# A minibinder against the toxin RelE

The starting design is a 93-residue minibinder that sits against a largely helical surface of the addiction module toxin RelE, from Bacteria candidate phyla. All structures and binding effects described here are predicted by computation, and none has been measured.

Target sequence: MIWQIALYTDEEGKCPVEEFLDSIPISHRAKILQRVQMLAEWGPNLPYPYSSQVEGALRELRAPYGKSQYRVLYYGDIHRVFVLLHAFRKQTDEIPEQEKQVARQRMQADQQEKGV

Starting design: MTEEEARELADALREHLDVDAELTPDGDRYRGRLRMRDAAGREVELVLDNVRDRRPSSASLGLKIISLVAAQRAASRREPDADGPIRLRRISD

The two are predicted to dock like this:
């Protein structure tokens, strides 16, 4: 059974992960896309260092490129869909709380829209 | 998306995903062919015929393509509709 990839989309139809990907050079973007493809192919079994738990259901997808450390925060829903919530370039050893809070709020909003 | 952006995306897909892509944007629609090896090592081609992308950006198309690639490389997959805008063909004999 394959897992599908979906993007969190806000009520205005904006997709923050897509906007982030369009804001970075295409070579960097391609690395992130390759890691998203790995997530879709391997599903929940995608191991460290490609993915790891952040908190609760929230996970991070890791995409290093040169000195840049990209992260995509995501969760898996009950329908085998990985929902990509928030993408950013990590500039510190730990994920800042602000980035986690953005992802957490989007995950909660996505779950409520799906009635789960 | 411009023809140049489509070519850059195709180059990146070949380099990072081992997918040979030929992409021709036409306004909010796309034509193209994606050639890759499936989970069984067989060479396959997905034909993109008049596919709409309501968010016409390189990132949006890239994300759609990686989902199609993952479906072909998953251990269990369902073949696309033969008459749909995304059609599967086996290339190698």
């Amino acid at each position: 059974m394959i897992w599908q990839i979906a993007l969190y989309t806000d009520e205005e139809g904006k997709c923050p992960v897509e906007e982030f990907l369009d804001s970075i050079p295409i070579s960097h973007r391609a690395k992130i896309l390759q890691r998203v493809q790995m997530l879709a192919e391997w599903g929940p079994n995608l191991p460290y260092p490609y993915s790891s738990q952040v908190e609760g259901a929230l996970r991070e997808l890791r995409a290093p490129y040169g000195k840049s450390q990209y992260r995509v925060l995501y969760y898996g829903d009950i329908h085998r869909v990985f929902v990509l919530l928030h993408a950013f370039r990590k500039q510190t050893d730990e994920i800042p709380e602000q980035e986690k809070q953005v992802a957490r709020q989007r995950m909660q909003a996505d779950q409520q829209e799906k009635g789960v | 998306m411009t023809e140049e952006e489509a070519r850059e995306l195709a180059d990146a897909l070949r380099e990072h995903l081992d997918v040979d892509a030929e992409l021709t944007p036409d306004g909010d629609r796309y034509r193209g062919r994606l050639r890759m090896r499936d989970a069984a090592g067989r060479e396959v081609e997905l034909v993109l015929d008049n596919v709409r992308d309501r968010r016409p950006s390189s990132a949006s198309l890239g994300l759609k393509i990686i989902s199609l690639v993952a479906a072909q490389r998953a251990a269990s997959r369902r073949e696309p509709d033969a008459d749909g805008p995304i059609r599967l063909r086996r290339i190698s004999d």

The binder's second helix supplies most of the interface. Its L63 rests on target L7, L21 and L33, and its I66 on target L33, V36 and Q37. Farther along, binder V69, A70 and A74 meet target Q37, A40 and I2, respectively.

Around the start of this helix the chemistry is polar. Binder R55 forms a salt bridge with target E18, while binder S57, S58 and S60 share hydrogen bonds with a patch made of target E18, D22 and R29. From the binder's first helix, H16 lies against target A30, and L17 against target Q34 and Q37.

Each candidate makes replacements in the best binder so far, called the reference, and is compared with it.

## 1. R73F

R73F makes predicted binding much weaker. Binder R73, on the second helix, only grazes target Q37 and E41, and the candidate has no reliable pose. Phenylalanine may be a poor partner for this polar, acidic patch. The starting design remains the reference.

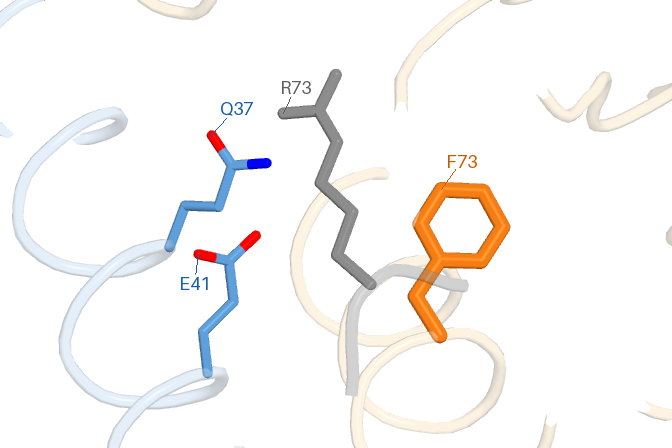
R73F beside target Q37 and E41, with the old side chain in gray, the new one in orange and target residues in blue. In every panel, a dashed line is a polar contact in that particular model; the discussion ignores those that don't recur across predictions.

## 2. L63V

With L63V, predicted affinity is lower, and the replacement is dropped. Binder L63 reaches the hydrophobic cluster of target L7, L21 and L33. The candidate cannot be placed with confidence, but the shorter, beta-branched valine plausibly fills that space less well.

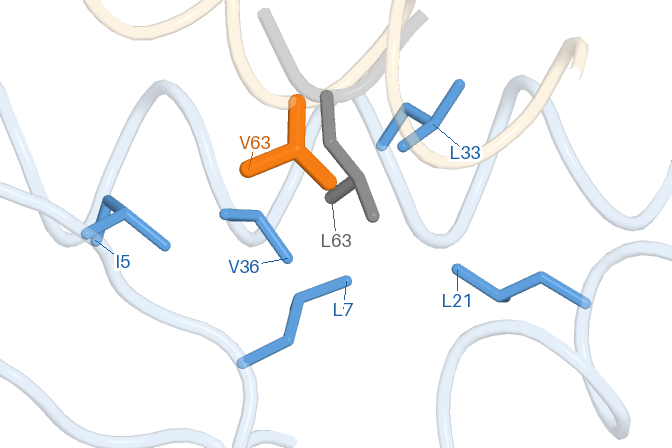
L63V among target I5, L7, L21, L33 and V36.

## 3. S58A and A59L

Together, S58A and A59L give much weaker predicted binding. In the reference, binder S58 hydrogen-bonds to target R29. Binder A59 fits against target E18 and L21, its backbone bonding to target D22. No dependable pose emerges, and either the lost hydroxyl or the added bulk could be responsible. Neither replacement is kept.

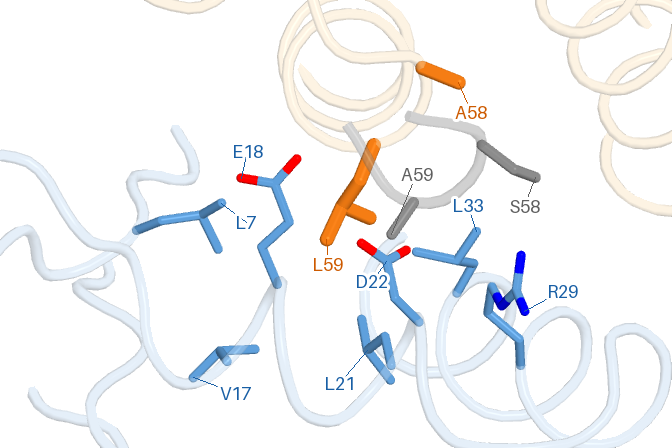
S58A and A59L near target E18, L21, D22 and R29.

## 4. A59H and R73K

Predicted affinity is far lower with A59H and R73K, so the reference stands. Histidine puts a ring where alanine meets target E18 and L21, while lysine preserves the positive charge near target E41. Crowding at binder position 59 is plausible, but the pose is uncertain and the two effects cannot be separated.

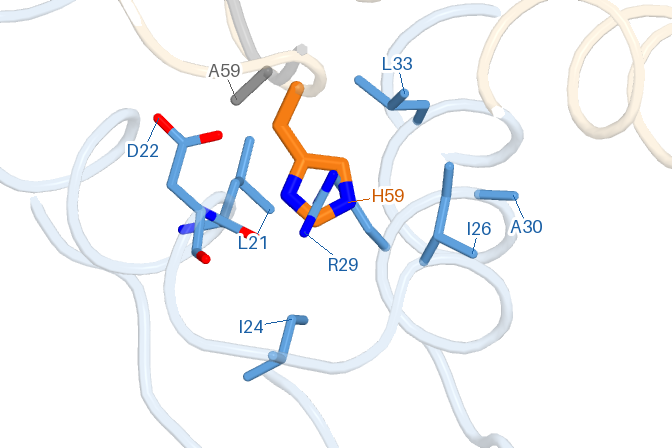
A59H laid onto the earlier design's pose, near target L21, D22, I26 and R29.

## 5. L17N and R78E

L17N with R78E makes predicted binding stronger. Binder N17 keeps leucine's contact with target Q34 and gives up target Q37, and its amide may suit these polar surroundings. Binder position 78 has no lasting target contact before or after.

Elsewhere, binder R73 settles against target E41 and forms a salt bridge, while binder L63 loses contact with target L21. Neither replacement can be credited alone, and both enter the new reference.

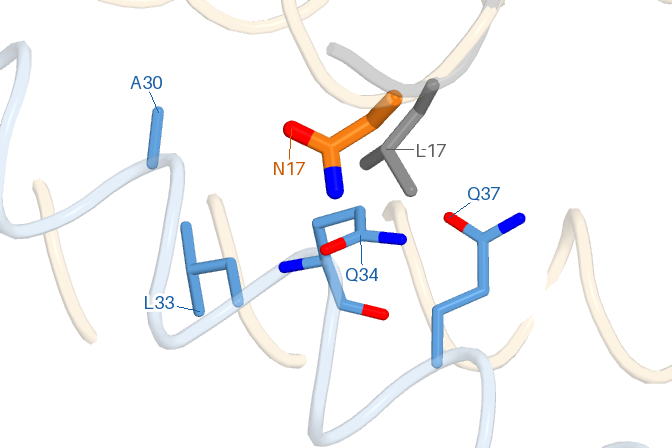
L17N beside target A30, L33, Q34 and Q37.

## 6. E8H and A59V

The candidate carrying E8H and A59V has much lower predicted affinity and is set aside. Binder E8, on the first helix, only brushes target I26, whereas binder A59 lies close against target E18 and L21. Valine's branch may disturb that fit and the backbone bond to target D22, though no reliable pose confirms this and E8H may contribute.

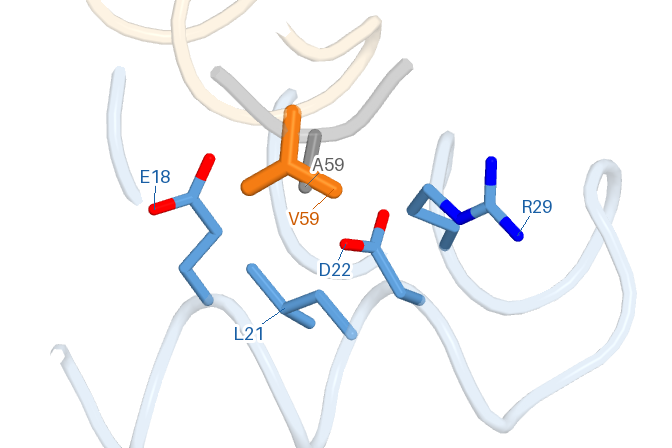
A59V with target E18, L21, D22 and R29.

## 7. L9R

L9R leaves predicted binding much weaker, and leucine stays. Binder L9 makes only glancing contact with target I26, too little to explain the result, and the candidate's placement is unresolved. Arginine might disrupt the binder's own packing or be repelled by target R29.

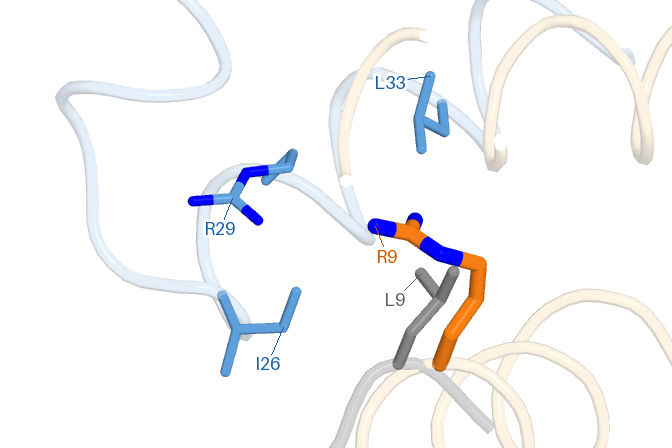
L9R near target I26, R29 and L33.

## 8. A12F and S60A

Combining A12F with S60A sharply lowers predicted affinity. In the reference, binder A12 lightly touches target I26 and A30, and binder S60 hydrogen-bonds to target E18 through both backbone and side chain. The candidate has no trustworthy pose. The ring may crowd the first helix, the missing hydroxyl may matter, or both. The pair is discarded.

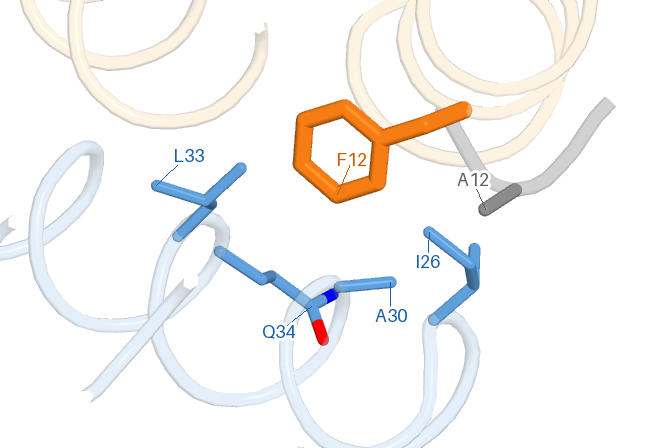
A12F beside target I26, A30, L33 and Q34.

## 9. A59I

On its own, A59I gives much weaker predicted binding and is rejected. The loss can here be assigned to binder position 59, although no convincing pose is found. Isoleucine is probably too bulky to sit against target E18 and L21 while the binder backbone stays within bonding distance of target D22.

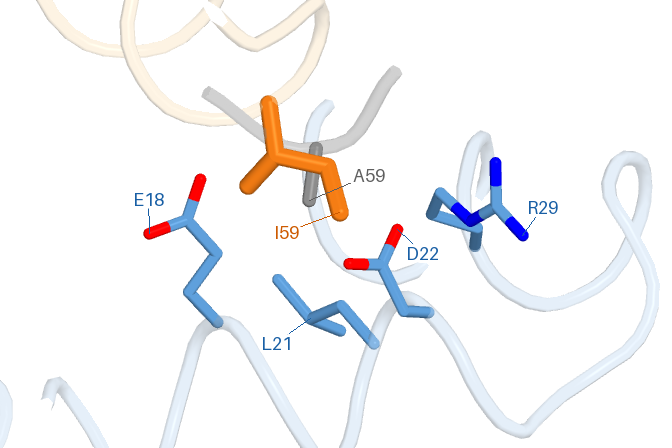
A59I among target E18, L21, D22 and R29.

## 10. H16N and A59Q

Predicted binding is far weaker with H16N and A59Q, and neither is retained. Binder H16 normally leans on target A30, and binder A59 on target E18 and L21. The new contacts are uncertain. H16N may share the blame, but the result fits a size limit at position 59 that also applies to flexible, polar side chains.

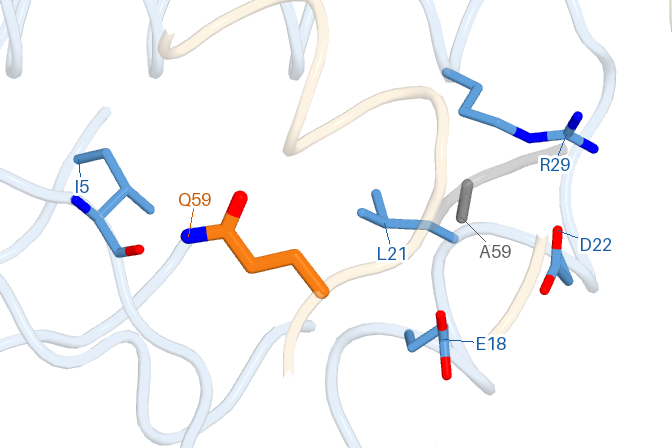
A59Q laid onto the earlier design's pose, with target I5, E18, L21, D22 and R29.

## 11. S57G and S58K

S57G and S58K lower predicted affinity. The serines' hydrogen bonds to target E18, D22 and R29 disappear: binder G57 merely skims target T9 and G13, and binder K58 finds no stable partner.

Binder R55 also loses a hydrogen bond to the backbone of target G13, binder A59 its contact with target E18, and binder R73 its salt bridge. New contacts from binder E8, A70 and R77 to target I26, Q37 and E41, respectively, apparently do not compensate. Both serines stay.

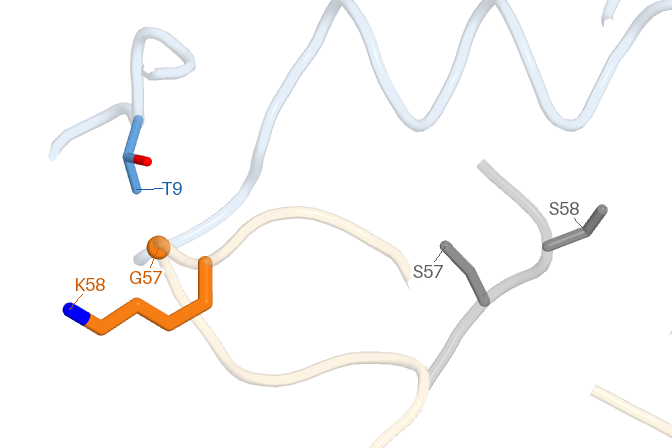
S57G and S58K near target T9, with the old binder laid onto the new pose.

## 12. A74V

With A74V, predicted affinity is higher. Late in the second helix, valine preserves alanine's contact with target I2 and also reaches target E41. Binder R77 gains contact and a salt bridge with that glutamate, and binder H16 now meets target Y65. A modestly larger nonpolar side chain seems to fill spare room and help seat this end of the helix. The candidate becomes the reference.

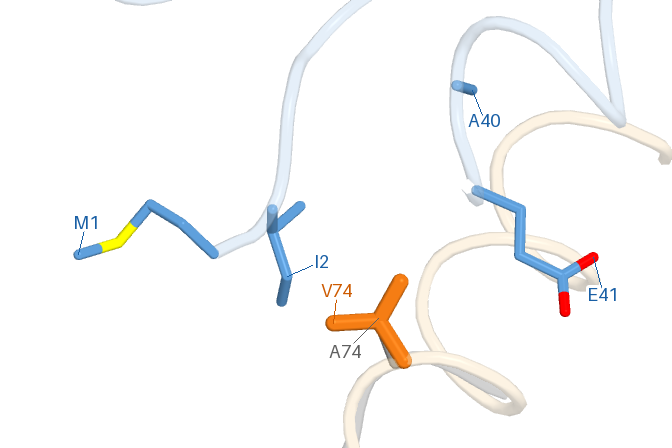
A74V beside target M1, I2, A40 and E41.

## 13. A12Y and G62W

A12Y plus G62W makes predicted binding much weaker, leaving the reference unchanged. Binder A12 now rests on target I26, and binder G62 just reaches target L33. The candidate lacks a reliable pose. Either large ring could hold the binder's helices away from the target.

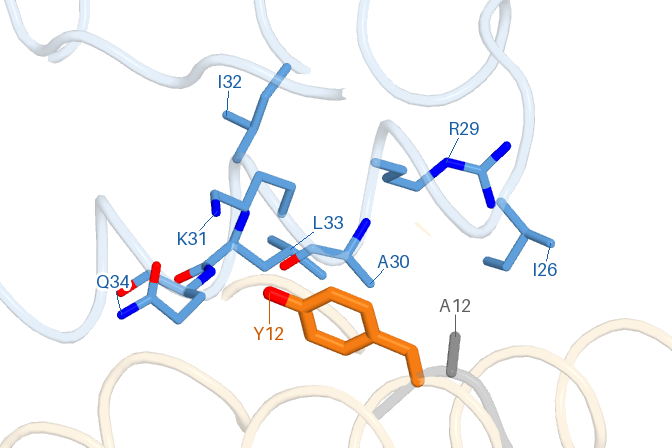
A12Y laid onto the earlier design's pose, near target I26, R29, A30 and L33.

## 14. A59R

Predicted affinity falls much lower with A59R, so alanine remains. A positive charge might seem suited to target E18 and D22, yet no dependable pose results. As with isoleucine, the likely obstacle is size, since alanine's methyl already meets target E18 and L21.

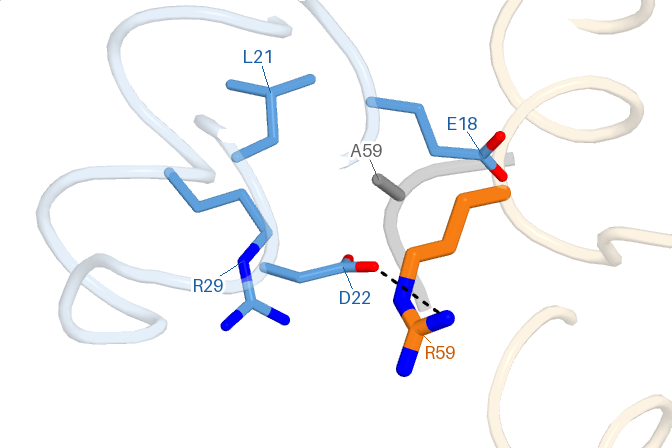
A59R with target E18, L21, D22 and R29.

## 15. G62L and E78I

G62L and E78I yield far weaker predicted binding and are dropped. In this reference, binder E78 hydrogen-bonds to the backbone of target M1, which an isoleucine side chain cannot do. Leucine, like tryptophan before it, may overfill the gap between binder G62 and target L33. With paired replacements and an uncertain pose, the cause stays open.

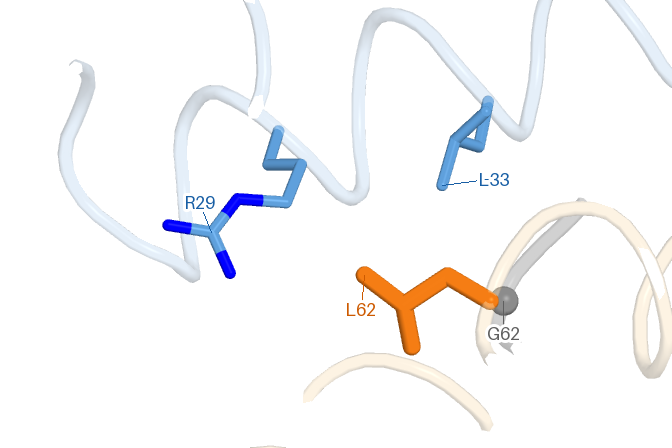
G62L beside target R29 and L33.

## 16. R73P

R73P gives much lower predicted affinity and is not kept. Arginine lies against target E41 and forms a salt bridge, whereas proline makes no persistent contact. Binder H16, V69 and A70 also lose target Y65, Q37 and E41, respectively, although binder S60 gains contact and a hydrogen bond with target E18. Besides removing the charge, proline probably distorts the second helix.

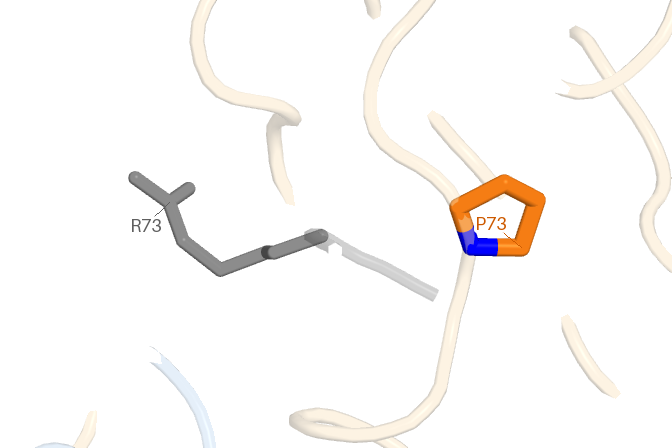
R73P with the old binder laid onto the new pose and no target residue close enough to be drawn.

## 17. D18G and I66V

Predicted binding is stronger with D18G and I66V. Binder position 18, in a loop, has no regular target contact in either form. Binder V66 keeps target L33 and Q37 but releases target V36, which binder L63 takes up. Binder H16 and N17 no longer rest on target Y65 and Q34, respectively.

The smaller valine may let the hydrophobic cluster settle, or glycine may relax the loop, but the contacts do not decide between these. Both replacements pass into the reference.

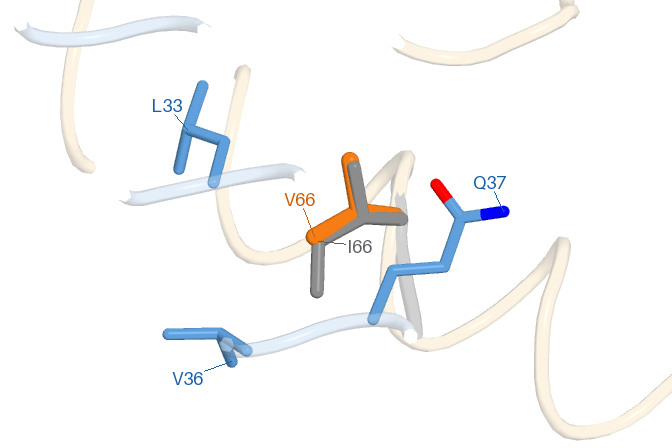
I66V against target L33, V36 and Q37.

## 18. D20P and E45V

D20P with E45V makes predicted affinity much lower, and the reference holds. Both positions lie in binder strands, with no sustained target contact before or after. The only contact lost is between binder R77 and target W42, which hardly explains so large an effect. Proline may disturb the sheet, though E45V could also contribute.

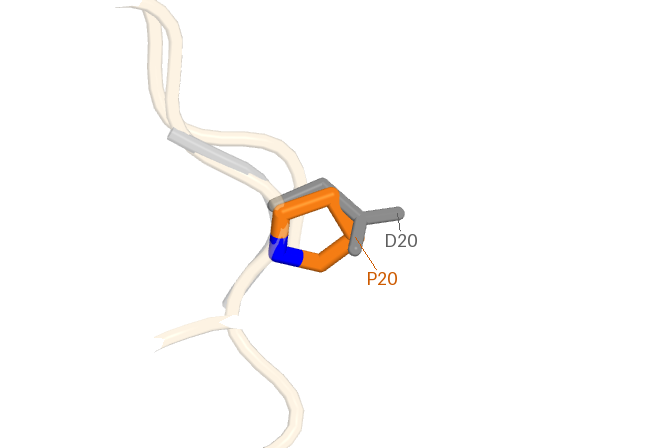
D20P, with no target residue close enough to be drawn.

## The resulting design and what RelE favors

The best design is candidate 17, which carries L17N, D18G, I66V, A74V and R78E. Its predicted binding is much stronger than that of the starting design, and its interface is modelled with confidence.

Final design: MTEEEARELADALREHNGVDAELTPDGDRYRGRLRMRDAAGREVELVLDNVRDRRPSSASLGLKIVSLVAAQRVASREEPDADGPIRLRRISD

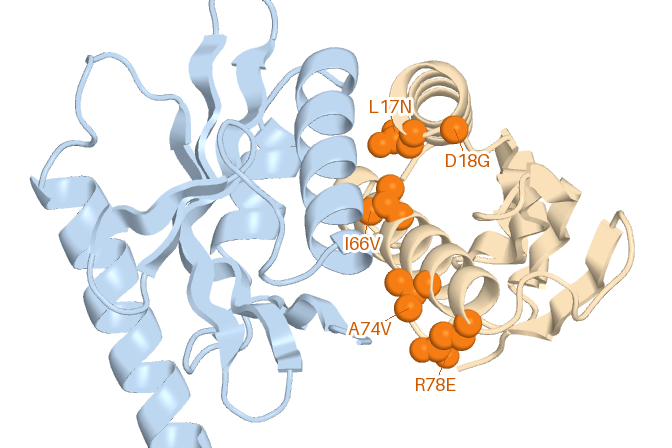
The whole final complex, with the target in pale blue, the binder in pale orange and side chains that differ from the start as orange spheres.

The predictions favor a helix with a hydrophobic center and polar anchors at both ends. At the center, binder L63 spans target L7, L21, L33 and V36, and leucine is preferred there to valine. Binder V66, V69 and A70 continue the contact with compact nonpolar side chains.

At one end, binder S57 and S58 offer hydroxyls to target E18, D22 and R29, and binder S60 rests on target E18. Binder position 59 favors alanine: every candidate with a larger residue there has much weaker predicted binding. At the other end, binder V74 covers target I2 and E41, while binder R73 and R77 form salt bridges with that glutamate.

On the binder's first helix, A12 and H16 rest on target I26 and A30, and binder N17 hydrogen-bonds to the backbone of target A30. Binder N17, G18, V66 and E78 are supported only as members of pairs.

The predictions argue against bulk at binder position 59, arginine at 9, and phenylalanine or proline at 73. Less directly, the paired candidates caution against large side chains at binder positions 12 and 62, removing the serine hydroxyls, and placing proline in a supporting strand.